# Substitutions in a nanobody against a Coriobacteriia acetyltransferase

Target acetyltransferase, possibly one domain of the protein: MAFCVEDIELGDDTSLLAELVACWRASVEATHTFLTPDDIERIAGYVPGAIASVAHLTVCRDESDQVAGFIGVDGAMIEMLFIHPSLRGCGLGPLLLDHAISEHGVTLVDVNEQNEQAVGFYEHCGFEVFDRSATDAMGDPFPILHMHLPRQHEIATD

Starting nanobody (VHH): QLQLVESGGGLVQAGGSLRLSCTASGSFVRIGWFRQGPGKEREFVAYIRLFQLSAYYADSVKGRFTISRDNAKNTLYLQMNSLKSEDTAVYYCAARPPGSKEFDVWGKGTRVTVSS

Computed backbone of the complex, before any changes:
């Protein structure tokens, strides 16, 4: 059960982009039950551009060379992290997140409050909620939790 | 190509409110507001991450300003409440087009003057 984790430069690789979009769609259809099909299609219009815009893109492939998951990072922020639903529970989420933390200095993520699995995942990995927006950026009633990875040296200051 | 047009600037008394608009003609993955006060460097105000539908704010405006978007009109809003004299600036709409890693597209700006 070897997984290949690799930082990539997407460039003009439309085949890889299509694989990443397919992984995203499979993931959100399985995990984002609070979104309607119309919501998913609206977001899908932004997905290729969002993937192409991240500063650091890391892809994980399974033994069959299929995309198992990916993480996109911009600055200290996780822009996206998606695991193909057929490969959930295999430790790929922590693998990609640990890579982003160690190699790219990630400390921040935003998560829909209604996505309890994602909230639990980031909390398990040491992230803490530090702020909350009652609505999303459209003004719709989809609260956003703002989470950060606390620094070790900040715990005990007088 | 993506173009941004701001509107809604003007003169307002301290403590008052003003709403800025930015109409976009094209696609983007991030859009937001920056400002430049007299004799100051351009600074970040707020932006929306369209993929995550989340918003970020500079500490100096958090709690007073709200950024939002109307997809049907492809228009970004900045609601500015409890305005202070230090909010006086030219406000610029800026966007990151699809595939870009920077805020590459800028509007011409709209002036906000907060009088005491």
């Amino acid at each position: 059960m070897a997984f290949c984790v690799e930082d990539i430069e997407l460039g003009d690789d439309t085949s890889l982009l299509a694989e990443l979009v397919a992984c995203w769609r499979a993931s959100v259809e399985a995990t984002h039950t609070f979104l309607t099909p119309d919501d998913i299609e609206r977001i899908a219009g932004y997905v290729p551009g969002a993937i192409a815009s991240v500063a650091h893109l890391t892809v994980c492939r399974d033994e069959s060379d299929q995309v198992a998951g990916f993480i996109g990072v911009d600055g200290a922020m996780i822009e996206m992290l998606f695991i193909h639903p057929s490969l959930r529970g295999c430790g790929l989420g922590p693998l990609l997140l640990d890579h982003a933390i160690s190699e790219h200095g990630v400390t921040l993520v935003d998560v829909n409050e209604q996505n309890e699995q994602a909230v639990g995942f980031y909390e398990h990995c040491g992230f803490e909620v530090f702020d909350r927006s009652a609505t999303d950026a459209m003004g719709d009633p989809f609260p956003i939790l703002h989470m950060h990875l606390p620094r070790q040296h900040e715990i005990a200051t007088d | 190509q993506l173009q941004l047009v701001e509107s809604g600037g003007g003169l307002v008394q301290a403590g008052g409110s003003l709403r800025l608009s930015c109409t976009a003609s094209g696609s983007f993955v991030r859009i937001g507001w920056f400002r430049q006060g007299p004799g100051k460097e351009r600074e970040f105000v707020a932006y929306i991450r369209l993929f995550q539908l989340s918003a970020y704010y500079a500490d100096s405006v958090k709690g007073r300003f709200t950024i939002s978007r109307d997809n049907a009109k492809n228009t970004l809003y900045l609601q500015m409440n409890s305005l202070k004299s230090e909010d006086t600036a030219v406000y610029y709409c800026a966007a990151r087009p699809p595939g870009s890693k920077e805020f590459d597209v800028w509007g011409k700006g709209t002036r906000v003057t907060v009088s005491s």

Residues are numbered sequentially along each chain, not by an antibody scheme. Every structure and outcome described here was computed, and none was measured.

## The site

The starting design met a partly nonpolar patch of the target, where binder Leu50 lay against Tyr46 and binder Phe51 sat among Trp24, Ile43, Val47, Ala50, Met80 and Phe82. Acidic target strands supplied salt bridges, from Asp74 to binder Arg30 and Arg96, from Glu79 to binder Arg30 and Arg49, and from Asp110 to binder Arg49. Binder Leu53 rested on the target's Asp136–Met138 loop, while binder residues 99–101 hydrogen-bonded to target Ser53 and Val54. All substitutions below were in the binder.

## Trial 1: Pro98→Leu/Gly99→Asn

Pro98→Leu/Gly99→Asn left predicted affinity about the same and was not kept. Leu98 settled against target Gly49, which proline had only grazed, and Asn99 retained the backbone hydrogen bond to target Ser53. Binder Arg96 gained a bond to Ser53 as binder Ser100 lost its own, so gains and losses may have cancelled.

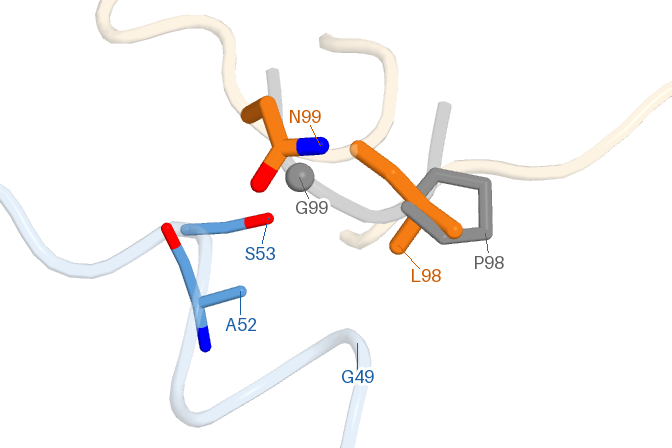
Pro98→Leu/Gly99→Asn, with old side chains in gray, new ones in orange, and target Gly49, Ala52 and Ser53 in blue. Each close-up shows one of several predicted models, with close polar atoms joined by dashes; a bond that most other predictions lack is treated as absent in the text.

## Trial 2: Ala55→Met

Ala55→Met made no clear difference in silico and was set aside. Alanine had brushed target His146, whereas the longer methionine reached target Asp136 and Ala137. This gain was perhaps offset by binder Tyr56 losing its packing against target Asp110, and binder Arg69 its hydrogen bond to target Tyr46.

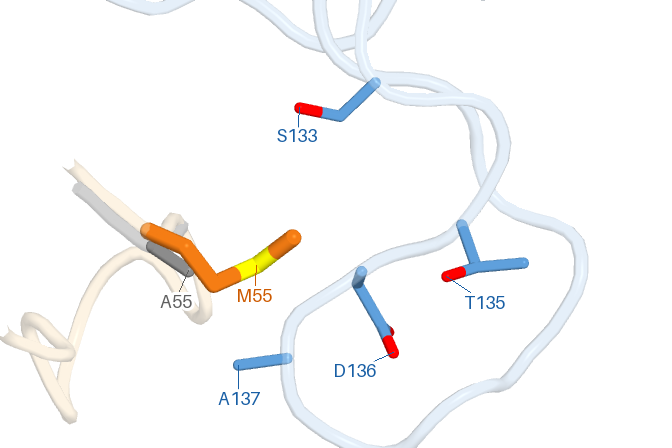
Ala55→Met beside target Ser133, Thr135, Asp136 and Ala137.

## Trial 3: Pro97→Gly

With Pro97→Gly, predicted affinity held roughly level, and the starting design remained the best design so far. Both residues only skimmed target Ser53. Binder Tyr56 lost its contacts with target Met77 and Asp110, at no evident net cost.

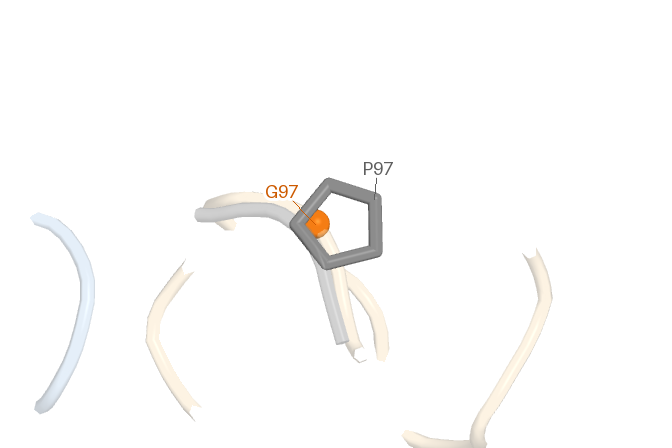
Pro97→Gly, with no target residue near enough to be drawn.

## Trial 4: Phe28→Val

Phe28→Val raised predicted affinity and was carried forward. The aromatic ring and the small, branched valine each made only marginal contact with target Tyr46, so the contacts did not explain the gain.

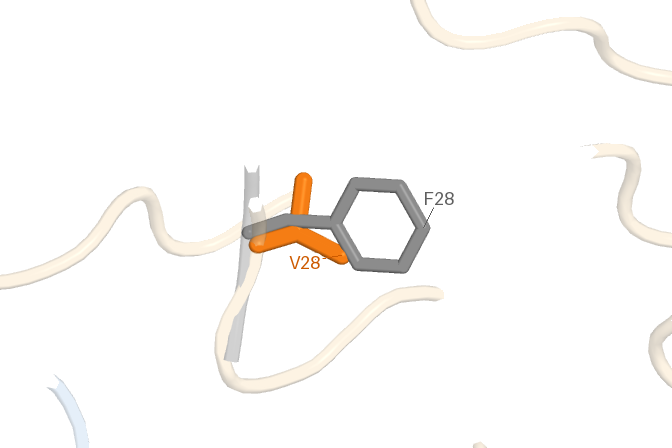
Phe28→Val, with no target residue within drawing range.

## Trial 5: Gln52→Arg/Leu53→Ile/Ser100→Thr

The modelled interface deteriorated sharply with Gln52→Arg/Leu53→Ile/Ser100→Thr, and the set was dropped. Gln52 had hydrogen-bonded to the backbone of target Glu79. Arginine bonded instead to the backbone of target Asp110, against which binder Ser54 no longer packed. Ile53 and Thr100 preserved their predecessors' contacts, making the long, charged arginine a plausible cause, though it was not tested alone.

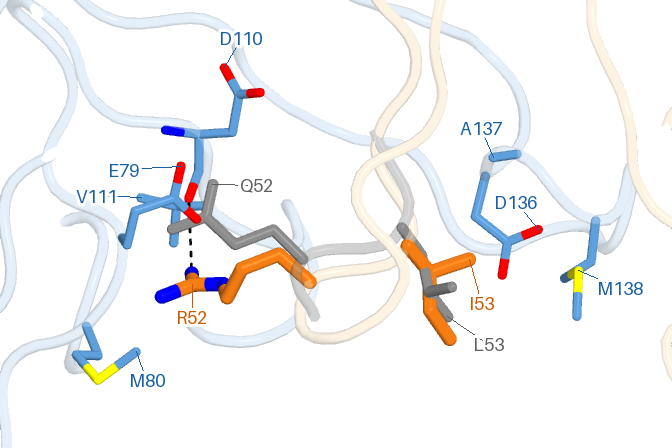
Gln52→Arg/Leu53→Ile near target Glu79, Asp110 and Asp136–Met138.

## Trial 6: Gln52→Asp/Arg96→Lys

Gln52→Asp/Arg96→Lys underperformed the best design so far in silico. Lys96 maintained the salt bridge to target Asp74, but Asp52 gave up the bond to target Glu79 and merely grazed target Ile144. Binder Ser54 also lost its hydrogen bond to target Asp110. An added carboxylate was probably ill suited to this acidic surface.

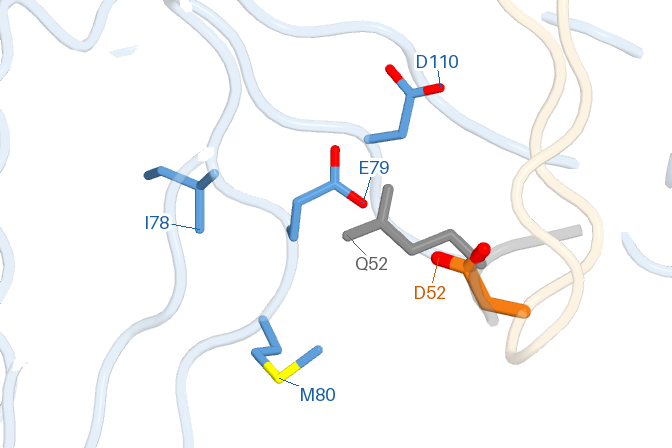
Gln52→Asp with target Ile78, Glu79, Met80 and Asp110.

## Trial 7: Val29→Ile/Ser100→Arg

Predicted affinity was essentially unchanged by Val29→Ile/Ser100→Arg, which was not adopted. Valine's packing against target Gly49 gave way to glancing contacts along the same helix, while binder Gly99 gained a backbone bond to Gly49. Arg100 bonded to target Ser53 through its main chain, as serine had, an interaction that needs no particular side chain.

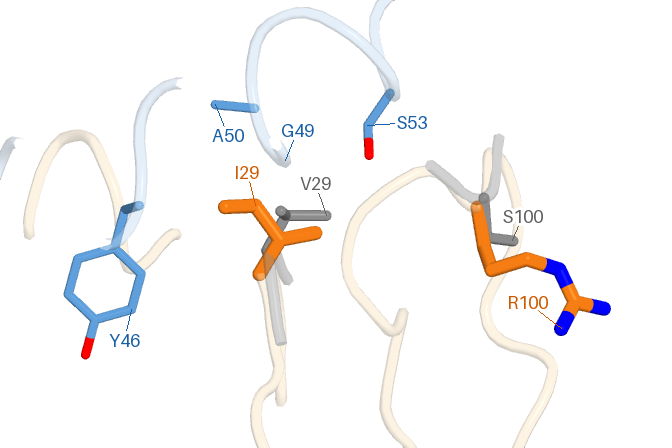
Val29→Ile/Ser100→Arg alongside target Tyr46, Gly49, Ala50 and Ser53.

## Trial 8: Phe51→Leu/Gln52→Asn/Pro98→Asp

Predicted affinity fell with Phe51→Leu/Gln52→Asn/Pro98→Asp, so none was kept. Leu51 still met target Val47, Ala50 and Met80 but no longer reached Ile43 or Phe82. Asn52, a methylene shorter than glutamine, lost the bond to target Glu79 and found no stable partner. These losses may have outweighed new packing, including that of Asp98 against target Gly49.

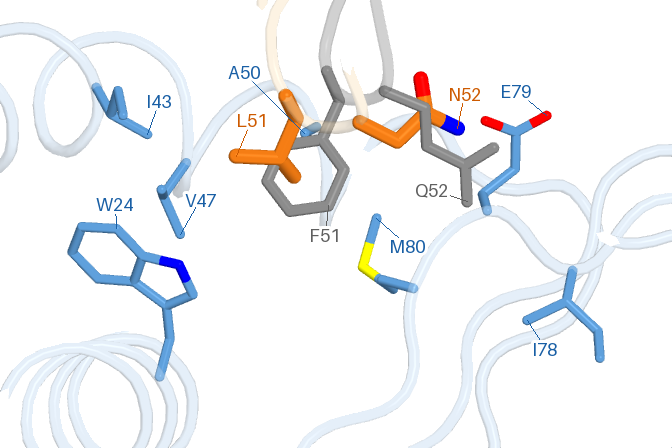
Phe51→Leu/Gln52→Asn among target Ile43, Val47, Ala50, Glu79 and Met80.

## Trial 9: Ser54→Phe/Tyr56→Leu/Gly99→Trp

Ser54→Phe/Tyr56→Leu/Gly99→Trp underperformed by a wide margin in silico and was discarded. Ser54 and Tyr56 had hydrogen-bonded to target Asp110, and the Gly99 backbone to target Ser53. The variant could not be placed reliably on the target, leaving its contacts unknown. Removing hydroxyl groups and adding large rings at small positions were both possible causes.

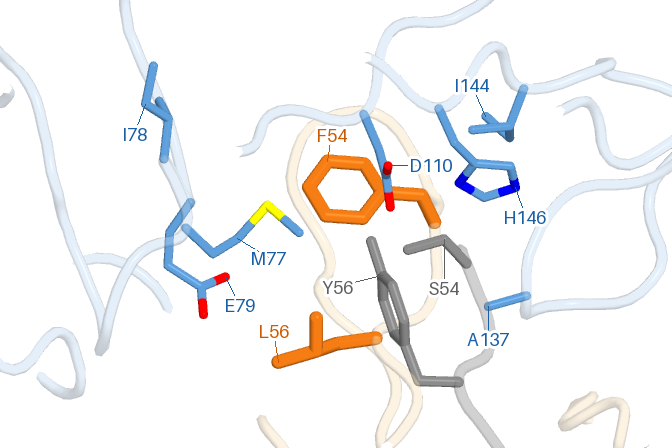
Ser54→Phe/Tyr56→Leu with target Met77, Asp110, Ile144 and His146.

## Trial 10: Arg30→Glu

Predicted affinity was lower after Arg30→Glu, so arginine stayed. It had formed salt bridges with target Asp74 and Glu79, and glutamate put a negative charge beside those same carboxylates. As the only substitution, it pointed fairly directly to repulsion replacing attraction.

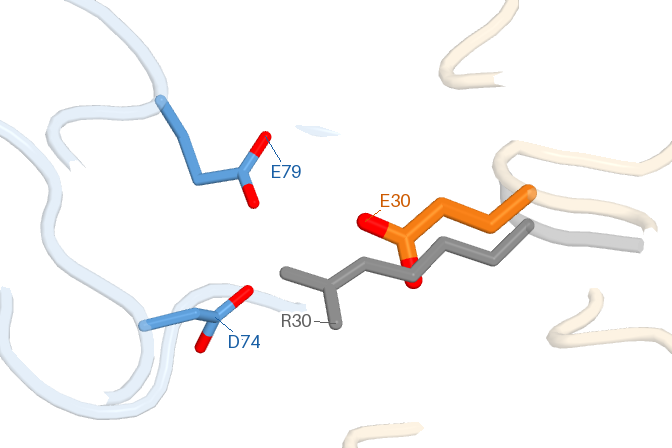
Arg30→Glu beside target Asp74 and Glu79.

## Trial 11: Gly99→Asn

With Gly99→Asn alone, the modelled interface deteriorated, and glycine was retained. Asparagine kept the backbone bond to target Ser53 and added packing against target Ala52, so the contacts offered no explanation. Glycine's conformational freedom may have mattered, although asparagine had been tolerated alongside Leu98 in the starting design.

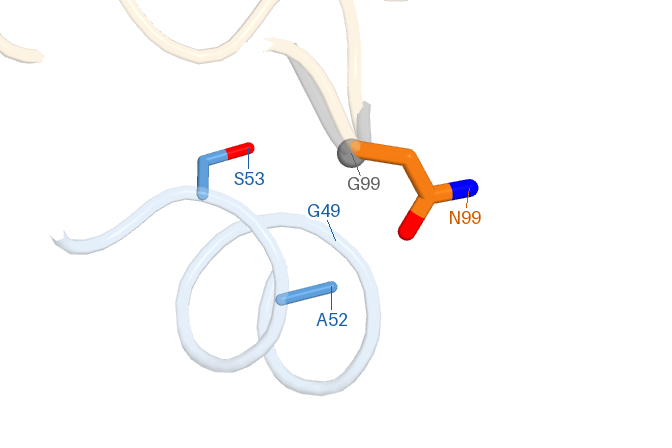
Gly99→Asn near target Gly49, Ala52 and Ser53.

## Trial 12: Val29→Ser/Ser54→Tyr/Arg96→His

Predicted affinity fell steeply with Val29→Ser/Ser54→Tyr/Arg96→His, which was rejected. No trustworthy arrangement of the complex emerged. The original residues had supplied, respectively, packing against target Gly49, a hydrogen bond to target Asp110 and a salt bridge to target Asp74, which a mostly neutral histidine would struggle to sustain. As in trial 9, an aromatic residue at position 54 was suspect but was not isolated.

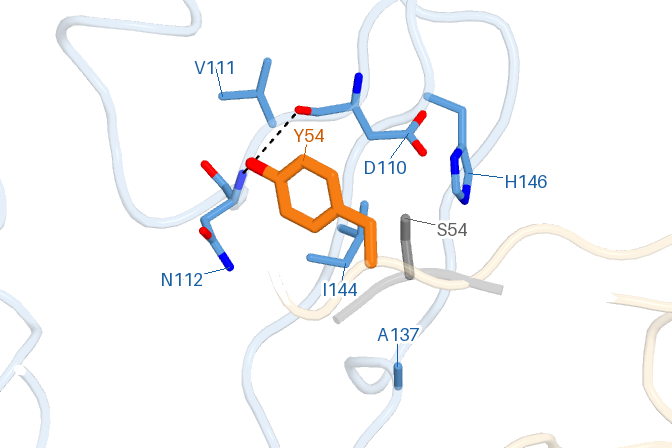
Ser54→Tyr with target Asp110, Asn112, Ile144 and His146.

## Trial 13: Phe51→Leu/Ala55→Met

Phe51→Leu/Ala55→Met outperformed the best design so far in silico and replaced it. Leu51 covered less of the nonpolar patch than phenylalanine, keeping target Val47 and Ala50. Met55 lay against target Asp136 and Ala137, whereas alanine had lacked a lasting contact. That packing may have helped, but Met55 alone had been neutral in the starting design and Leu51 had belonged to a losing set, so neither could take sole credit.

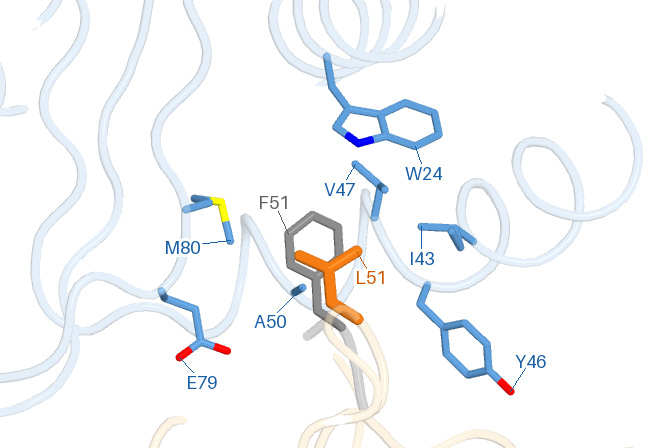
Phe51→Leu among target Trp24, Ile43, Tyr46, Val47, Ala50 and Met80.

## Trial 14: Val28→Phe

The reversion Val28→Phe lowered predicted affinity, in agreement with trial 4, and valine stayed. Either residue scarcely reached target Tyr46. With phenylalanine, however, binder Leu51 lost its packing against target Val47 and Ala50, and binder Asn71 its hydrogen bond to Tyr46. Bulk at position 28 therefore seemed to act indirectly, by altering how other residues sat.

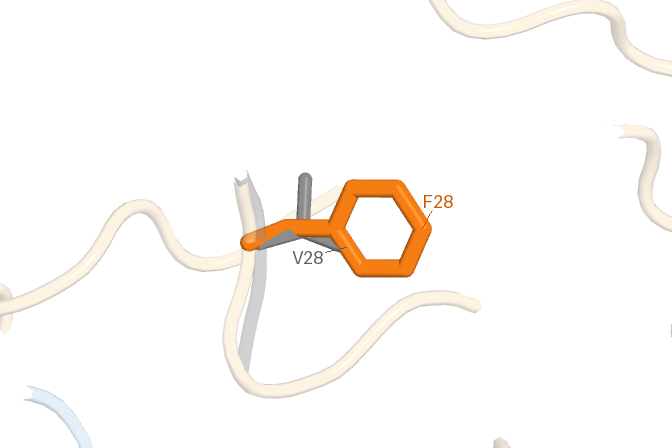
Val28→Phe, with no target residue close enough to appear.

## Trial 15: Gln52→Tyr/Ser54→Val

The modelled interface deteriorated with Gln52→Tyr/Ser54→Val, and the pair was dropped. Tyr52 exchanged glutamine's hydrogen bonds to target Glu79 for a bond to target Trp24 and packing against target Ile43. Val54 still touched target Asp110 and Ile144 but had no hydroxyl to offer the aspartate. The new contacts apparently did not repay the losses.

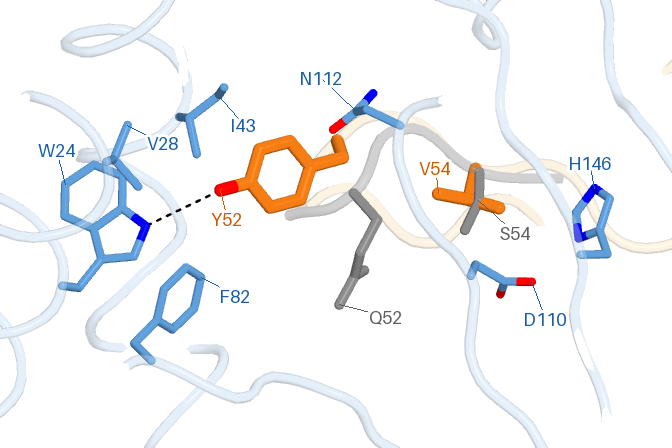
Gln52→Tyr/Ser54→Val with target Trp24, Ile43, Phe82 and Asp110.

## Trial 16: Arg30→Lys/Gln52→Leu/Phe103→Trp

The modelled interface improved greatly with Arg30→Lys/Gln52→Leu/Phe103→Trp, and all were kept. Lys30 preserved the salt bridges to target Asp74 and Glu79. Leu52 traded hydrogen bonds to Glu79 for packing against target Asp110 and Ile144, while binder Arg49 took up bonding to the Glu79 backbone. Target Asp110 lost its salt bridge to Arg49 and its hydrogen bond to binder Ser54.

Position 103 made no persistent target contact before or after. Leucine's packing offered a plausible explanation for the gain, but the contributions could not be separated.

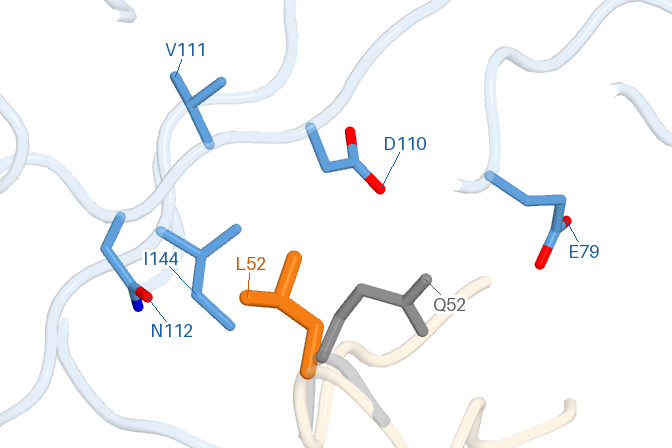
Gln52→Leu beside target Glu79, Asp110 and Ile144.

## The final design

The best design overall came from trial 16 and carried Phe28→Val/Arg30→Lys/Phe51→Leu/Gln52→Leu/Ala55→Met/Phe103→Trp. Its predicted affinity was far higher than that of the starting design, and its interface was modelled with confidence.

Final sequence: QLQLVESGGGLVQAGGSLRLSCTASGSVVKIGWFRQGPGKEREFVAYIRLLLLSMYYADSVKGRFTISRDNAKNTLYLQMNSLKSEDTAVYYCAARPPGSKEWDVWGKGTRVTVSS

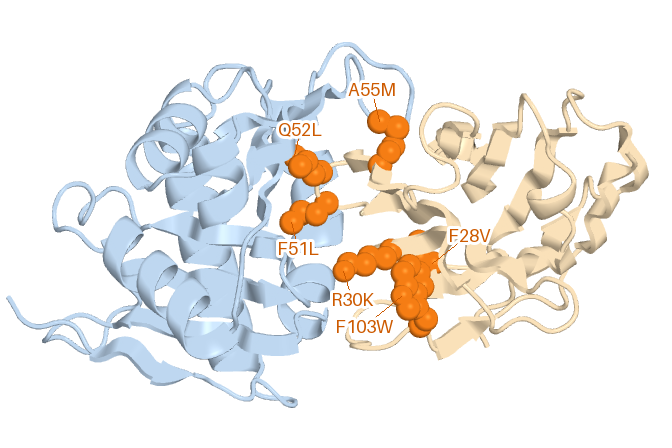
The final complex, with the target in pale blue, the binder in pale orange and the substituted side chains as orange spheres.

## What this target wants from a binder

The predictions favored positive charge opposite target Asp74 and Glu79, supplied by lysine or arginine at binder position 30 together with Arg49 and Arg96. They also favored an aliphatic stretch of the binder, with Leu50 and Leu51 against the target helix around Tyr46, Leu52 against target Asp110 and Ile144, and Leu53 and Met55 against the target's Asp136–Met138 loop. The gains involving positions 51, 52 and 55 came only in combinations.

Around this core, the favored design kept the hydrogen bond from binder Tyr56 to target Asp110 and the backbone bonds from binder Gly99 and Ser100 to target Ser53. Valine was preferred to phenylalanine at binder position 28, despite making little direct contact.

Single substitutions argued against Glu30, Phe28 and an unaccompanied Asn99 in the binder. Less certainly, because the evidence came from combinations, the predictions favored keeping a small serine at position 54, especially over an aromatic residue, and avoiding arginine, aspartate, asparagine or tyrosine at position 52.